# Recognition of a DUF222 domain-containing protein by a nanobody

The target was a DUF222 domain-containing protein from Geodermatophilaceae.

Target sequence: MTTLPADLLPEIDRRITAAHSALGTARTGFTEYPTGEALTECETAEATLNELLELRFALTRGVGGAHSRALARARAA

Starting nanobody, numbered sequentially rather than by an antibody scheme: QVQLQESGGGLVQAGGSLRLSCAASGTISSIRAMGWYRQAPGKERELVAGIFRGGFTNYADSVKGRFTISRDNAKNTVYLQMNSLKPEDTAVYYCAVFVRDPSNPSRVYQYWGQGTQVTVSS

Predicted structure:
């Protein structure tokens, strides 16, 4: 893998911004009409944002297992 | 089925604090979101704060910075810490939980507490 963690941060940050926006939209929709589809949108957006935040944290702070998993995920993307 | 036990309401002076609790029991492994709603006389019920299974929270603009929702997963209890209370916060507060139907994931069931009165005097 020739990609360094700092090279990945701009793309990860773009994805975080998008996931955060999607989560806000999905949460508003669910609180208005609590359907299963609206809940799935919330859960999908939450999972995506959480994974990206964990990845970003690991790449900027990482030692140990969390760091190793974060690098593996970044390399596979 | 989910049973809800609410507590913590009452009368408080403006600027004061209250902490609401809502303990969920029963088929609790399917709970995907929990939250607090309120209804003032002559108004529609509105969201105050919600907390989703993934840990993300949602707040009404009118309570941001003053109210905090939290969850104790070991007790399946959601809390609403209400600080800097204002007379306009006076309402009946309802705990709600949202449960995905395991046999039909497109369906969400809603369970509601009976409500607890919060009265903020000026």

All structures were computed, and the effects on binding are predictions that have not been tested experimentally.

## The CDR2 and CDR3 loops

The first candidate combined N58S in CDR2 with R100V and V108I in CDR3, and it underperformed the starting nanobody in silico. The substitutions shortened a polar side chain, removed a positive charge and enlarged an aliphatic residue. Neither molecule could be placed reliably on the target, so contacts offered no explanation. The starting sequence remained the working design.

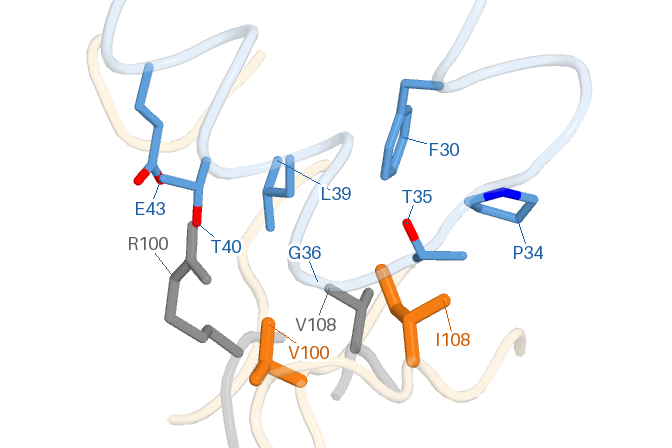
V108I and R100V, with old side chains in gray, new ones in orange and target residues, including Gly36, Leu39 and Glu43, in blue. Only one of the repeated predictions is pictured each time, with dashes for its possible hydrogen bonds; the discussion ignores those that don't recur across predictions.

F52I and G54Y in CDR2, together with F98W in CDR3, weakened predicted binding. One aromatic ring gave way to a branched chain, a flexible glycine acquired a ring, and another ring grew. The binding mode was still unresolved, and none of the substitutions was kept.

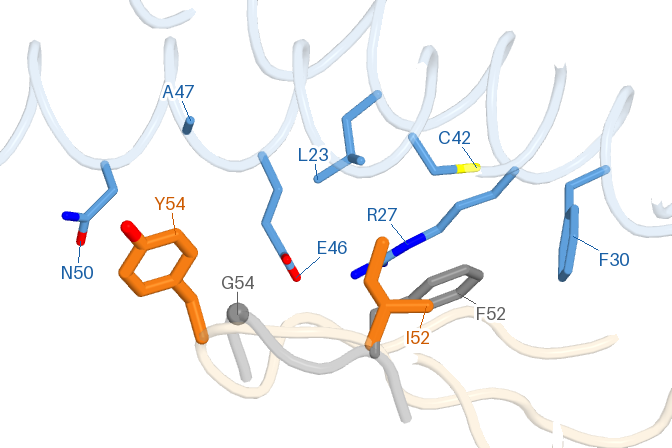
F52I and G54Y near target residues including Arg27, Phe30, Cys42 and Glu46.

Q110D, alone in CDR3, was predicted to be tolerated, leaving the design about where it had been. Exchanging a neutral amide for a shorter, negatively charged side chain produced no well-defined complex, and the working design kept its glutamine.

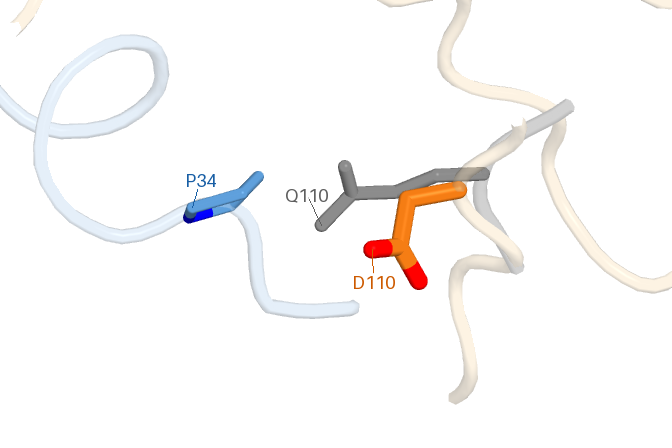
Q110D beside the target's Pro34.

With R100I, predicted affinity decreased. Like the earlier valine, isoleucine put a branched hydrocarbon in place of a long, charged CDR3 side chain. This suggested that the arginine was useful, although no dependable model showed how, and it was retained.

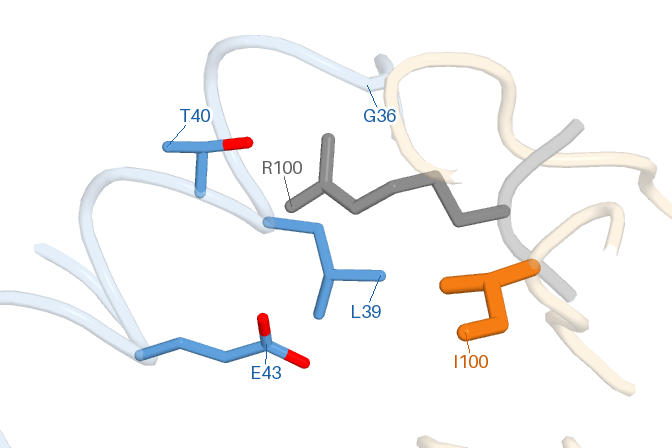
R100I with the target's Gly36, Leu39, Thr40 and Glu43.

## CDR1, CDR2 and the target's helices

A33Y in CDR1, with G54S and N58E in CDR2, made predicted binding far stronger. The nanobody now adopted a well-defined orientation. Its Tyr33 lay against the target's Phe30 and Leu39, while its Ser54 and Glu58 formed hydrogen bonds to target Glu46 and Thr31, respectively. A ring can cover hydrophobic surface beyond the reach of alanine, and serine offers a carboxylate the hydroxyl that glycine lacks. Any of these features might have helped, but their contributions could not be separated. All three substitutions entered the working design.

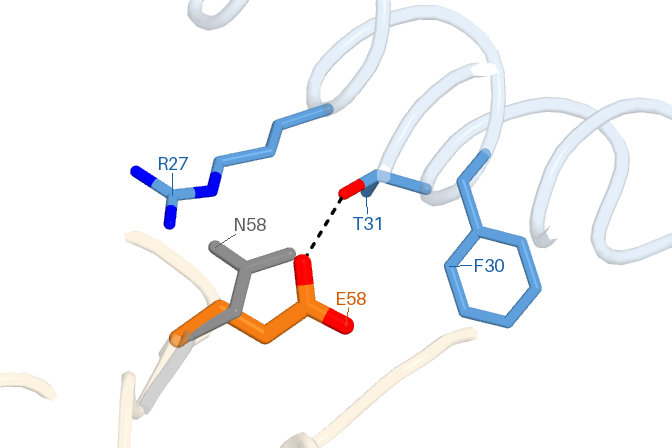
N58E near target Arg27, Phe30 and Thr31, with the old binder superimposed on the new pose.

The combination of R32T and Y33N in CDR1 with Q110R in CDR3 was predicted to be severely damaging. In the working design, Arg32 touched target Leu39 and formed a salt bridge with target Glu43, and the binder's Gln110 made a hydrogen bond to the backbone of target Pro34. The candidate had no reliable placement and was discarded. Its short polar CDR1 residues probably replaced neither the charge pairing nor the tyrosine's hydrophobic contact, though Q110R may also have contributed.

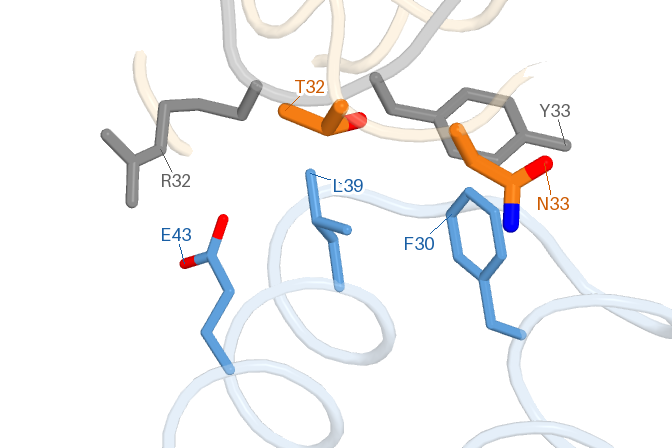
R32T and Y33N with target Phe30, Leu39 and Glu43.

Under R32M, F52W and F56L, predicted affinity fell sharply. In CDR2, Phe52 had rested on the target's Phe30, Leu39 and Cys42, and the binder's Phe56 on target Arg27. Methionine could not form the salt bridge, tryptophan needed more room, and leucine lacked a flat aromatic face. Without a trustworthy model of the new complex, the cause stayed open, and the working design stood.

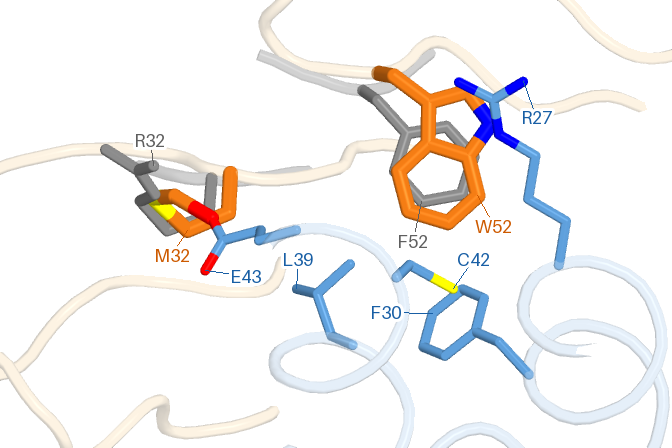
F52W and R32M among target Arg27, Phe30, Leu39, Cys42 and Glu43.

A candidate carrying Y33H, F98E and Q110N greatly underperformed in silico and was set aside. Phe98 of CDR3 had nestled between the target's helical residues Phe30 and Leu39 and its loop residues Pro34 and Thr35. After the substitutions, the orientation became uncertain. Burying a carboxylate on that largely nonpolar patch would plausibly be costly, although the smaller ring at binder position 33 and the shorter amide at 110 could have shared the blame.

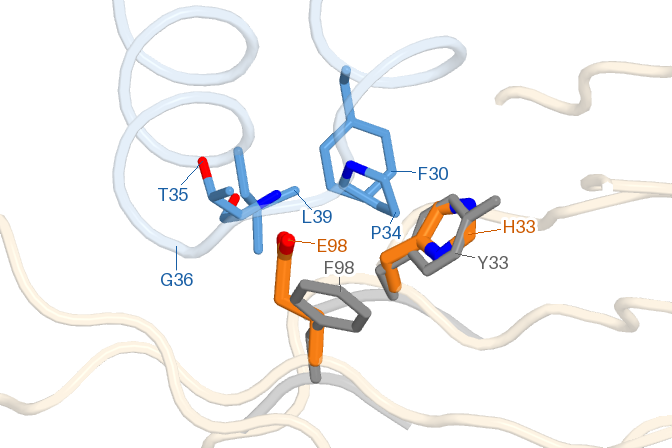
F98E and Y33H near target Phe30, Pro34 and Leu39, with the candidate overlaid on the earlier design's pose.

R32K on its own made predicted binding much weaker. Lysine preserved the positive charge and the contact with target Leu39, but lost both the packing and the salt bridge with target Glu43. A new contact between the binder's Phe52 and the target's Arg27 did not compensate. Charge alone therefore seemed insufficient, and arginine's longer reach and broad guanidinium group probably mattered. The binder kept Arg32.

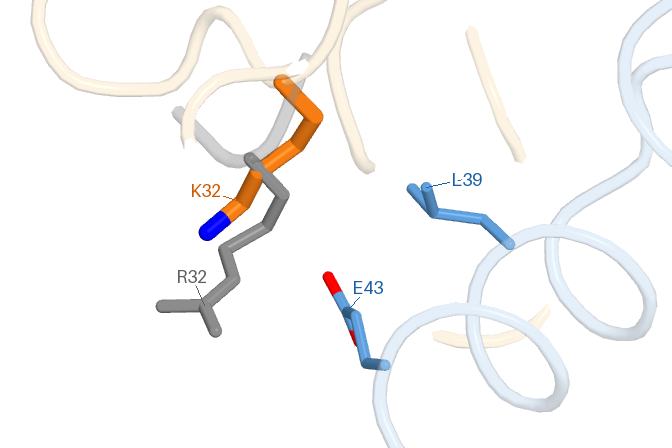
R32K beside the target's Leu39 and Glu43.

Pairing R32Y with F52W lowered predicted affinity. The binder's Tyr32 lay against target Leu39, Cys42 and Glu43 without a salt bridge, while its Trp52 reached target Arg27 and Thr31 but left Leu39. The whole nanobody shifted: its Tyr33 moved from target Leu39 to Thr31, its Leu47 lost touch with that threonine, and its Ser54 no longer bonded to target Glu46. New CDR3 contacts, from Arg100 to target Leu39 and between the backbones of Ser106 and target Gly36, apparently did not repay these losses. The pair was not adopted.

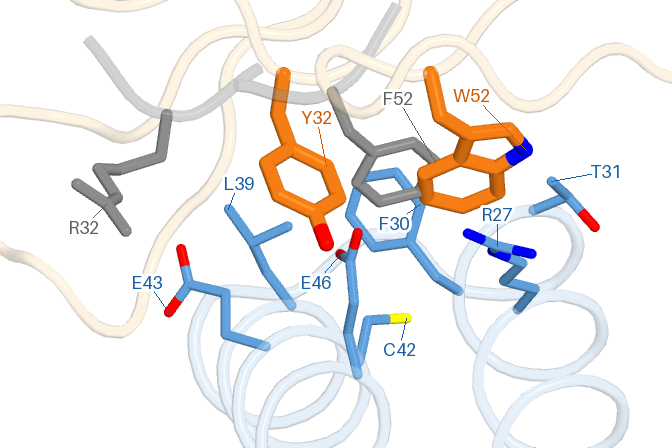
F52W and R32Y with target residues including Arg27, Thr31, Leu39 and Glu43.

## The surface around target Leu39 and the adjacent loop

V108I outperformed the working design in silico and was carried forward. Valine at this CDR3 position had contacted the target's Gly36, and isoleucine, one carbon larger, reached its Leu39 as well. The binder's Phe98 also gained contact with that glycine, whose lack of a side chain allows a close approach. Better nonpolar packing seemed to outweigh the loss of binder Arg32's contact with target Leu39 and of binder Arg100's hydrogen bond to target Thr40. The same substitution had been in the first candidate, where its companions or the unsettled interface may have hidden its value.

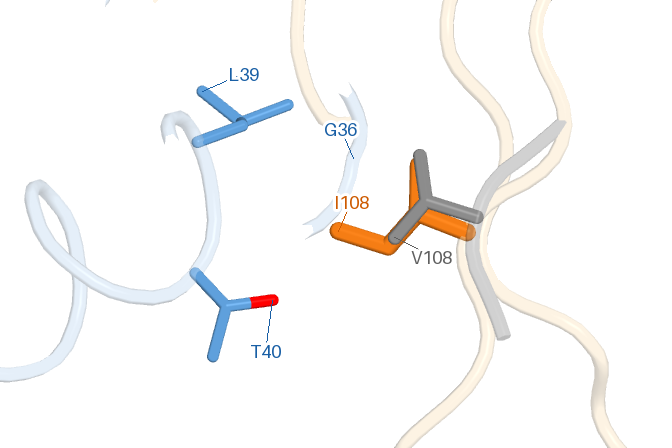
V108I alongside target Gly36, Leu39 and Thr40.

When F52V was combined with E58Q, predicted affinity decreased steeply. Valine only grazed target Leu39, where phenylalanine had spanned Phe30, Leu39 and Cys42, and the binder's Phe98 drew away from target Gly36. Because the new Gln58 preserved the hydrogen bond to target Thr31, the missing ring was the likelier cause, though it was not tested alone. Both substitutions were dropped.

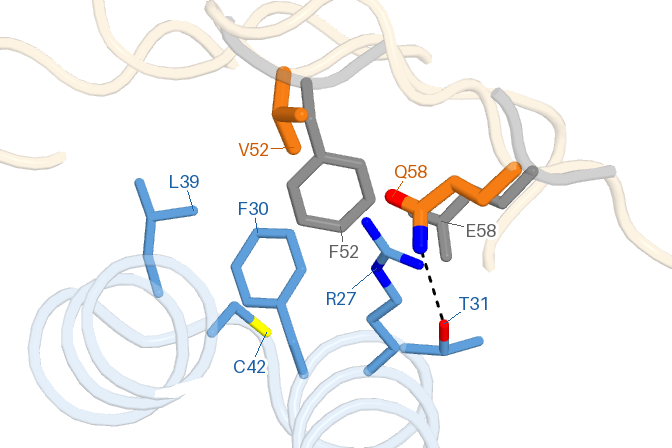
F52V and E58Q with target Arg27, Phe30, Thr31, Leu39 and Cys42.

R32Y and F52W, now joined by S54Q, were predicted to be highly damaging, and the working design was left unchanged. No clear binding mode emerged. The candidate lacked the arginine that had paired with target Glu43, carried a bulkier ring at position 52, and replaced the small hydroxyl partner of target Glu46 with a longer amide. Disturbing both acidic contacts and the packing between them may have been more than the interface could absorb.

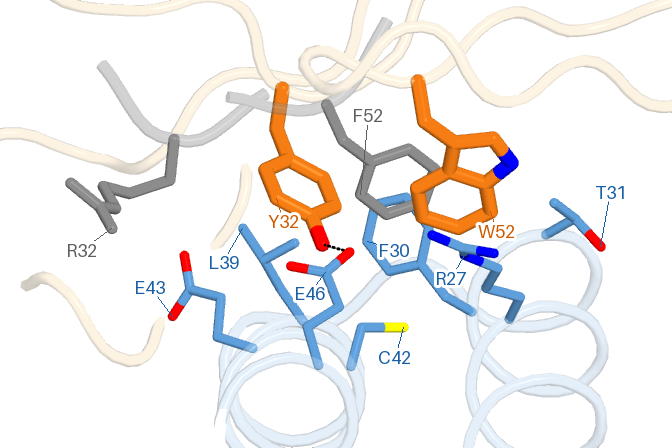
F52W and R32Y near target residues including Phe30, Cys42, Glu43 and Glu46.

The single substitution F98M gave weaker predicted binding. Methionine still met the target's Phe30, Pro34 and Leu39, but no longer its Thr35 or Gly36. A flexible hydrophobic chain appeared to fill this site less completely than a broad, rigid ring, so phenylalanine stayed.

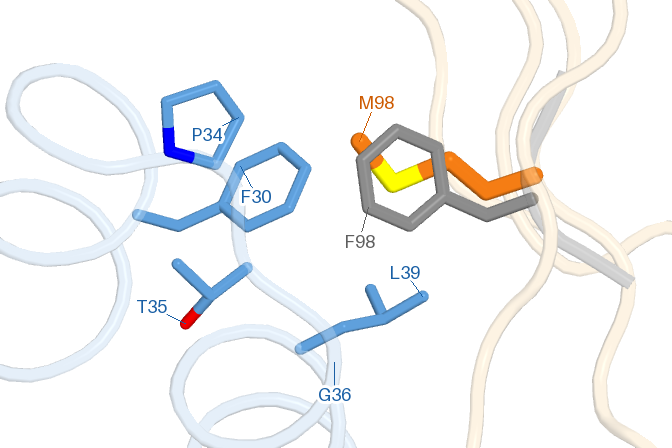
F98M with the target's Phe30, Pro34, Thr35, Gly36 and Leu39.

F98Y with the reversion I108V underperformed by a wide margin in silico. The binder's Tyr98 gained a hydrogen bond to the backbone of target Pro34 but lost contact with target Thr35, Gly36 and Leu39. Its Val108 also fell short of that leucine, and its framework Tyr37 ceased to lean on the proline. The reversion undid an earlier gain, and the added hydroxyl may have drawn the ring out of its nonpolar seat. Neither change was kept.

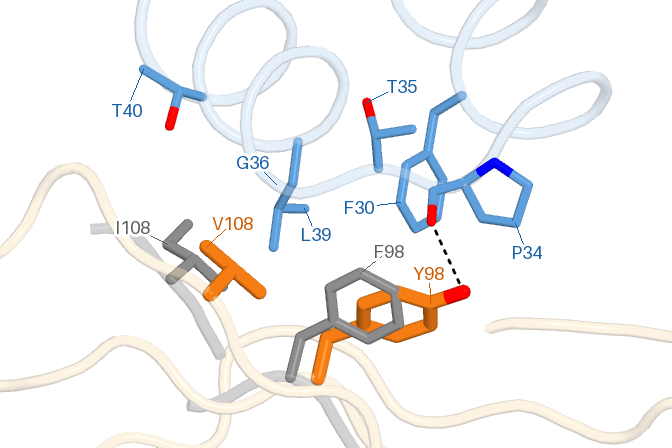
F98Y and I108V near target residues including Phe30, Pro34, Gly36 and Leu39.

## The polar borders of the site

Predicted binding was far weaker with R32N and Q110D. The binder's Asn32 touched target Leu39 but did not engage Glu43. Its Gln110 had by now only brushed target Pro34, Thr35 and Gly36, and aspartate made no consistent contact. Given the lysine result, the lost salt bridge was the more probable explanation. The candidate was rejected.

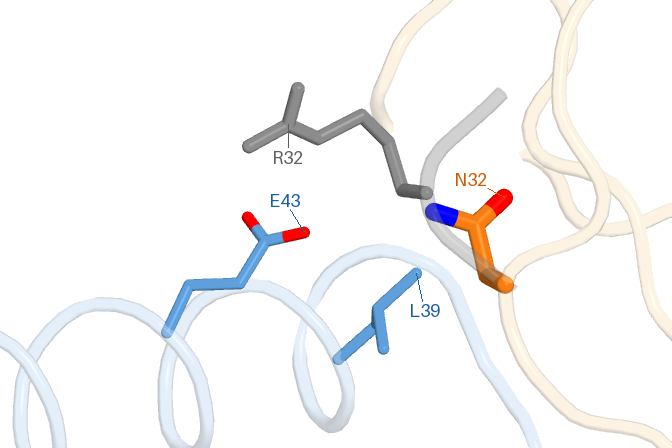
R32N next to target Leu39 and Glu43.

F52Y with Q110D was predicted to be advantageous, and this candidate became the working design. Its Tyr52 retained contact with target Phe30, Leu39 and Cys42 and extended to Arg27. The binder's Glu58 traded its hydrogen bond to target Thr31 for packing against the same arginine, while its Asp110 scarcely reached target Pro34. The contacts pointed toward the tyrosine, which kept the phenyl shape while adding reach. Still, Q110D had been tested alone only in the starting nanobody, so the gain belonged to the pair.

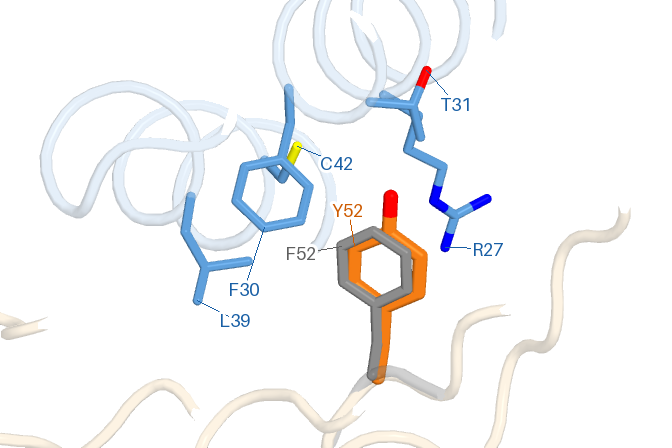
F52Y among target Arg27, Phe30, Thr31, Leu39 and Cys42.

Y52F, S54R and D110A together caused a large decrease in predicted affinity and were not retained. The complex could no longer be modelled with confidence. Phenylalanine had fitted at binder position 52 before, and position 110 made little contact, so suspicion fell on the new Arg54. Although opposite in charge to target Glu46, it may have been too large for the space where serine had bonded.

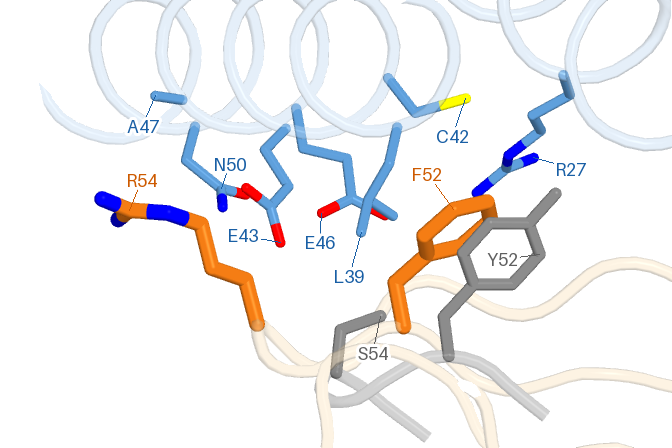
Y52F and S54R with target residues including Arg27, Cys42, Glu46 and Asn50.

## The interface as a whole

The best design carried A33Y, F52Y, G54S, N58E, V108I and Q110D. Its interface was modelled with confidence, and its predicted binding was far stronger than that of the starting nanobody.

Final sequence: QVQLQESGGGLVQAGGSLRLSCAASGTISSIRYMGWYRQAPGKERELVAGIYRSGFTEYADSVKGRFTISRDNAKNTVYLQMNSLKPEDTAVYYCAVFVRDPSNPSRIYDYWGQGTQVTVSS

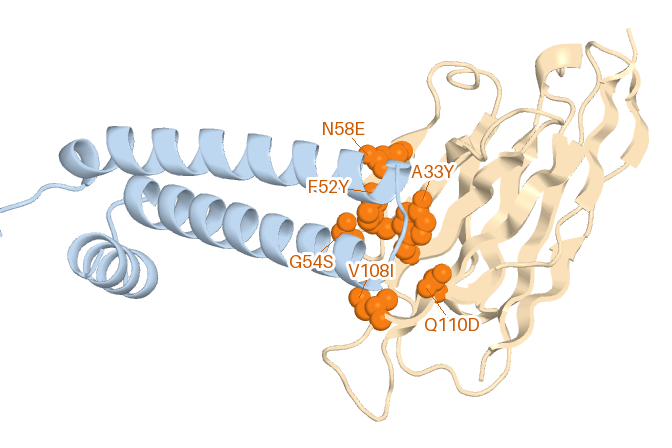
The final complex, with the target in pale blue, the binder in pale orange and side chains that differ from the start as orange spheres.

The predictions favored aromatic cover for the target's Phe30 and Leu39, supplied by the binder's Tyr33, Tyr52 and Phe98, with its Ile108 extending the packing across target Gly36 and Leu39. The framework also took part: its Tyr37 and Trp112 met target Pro34, while its Leu47 touched target Thr31, whose backbone formed a hydrogen bond with the binder's Tyr37.

Around this core, the models favored arginine at binder positions 32 and 100, both forming salt bridges with target Glu43, and a small hydrogen-bond donor, serine, at position 54 facing target Glu46. The binder's Tyr52, Phe56 and Glu58 lay against target Arg27, while its position 110 appeared peripheral.

The changes most clearly disfavored were replacing the binder's Arg32, even with lysine, and exchanging its Phe98 for methionine. Evidence from combined substitutions also argued against aliphatic residues or tryptophan at binder position 52, bulky residues at 54, smaller polar residues at 33, and a charge or hydroxyl at 98.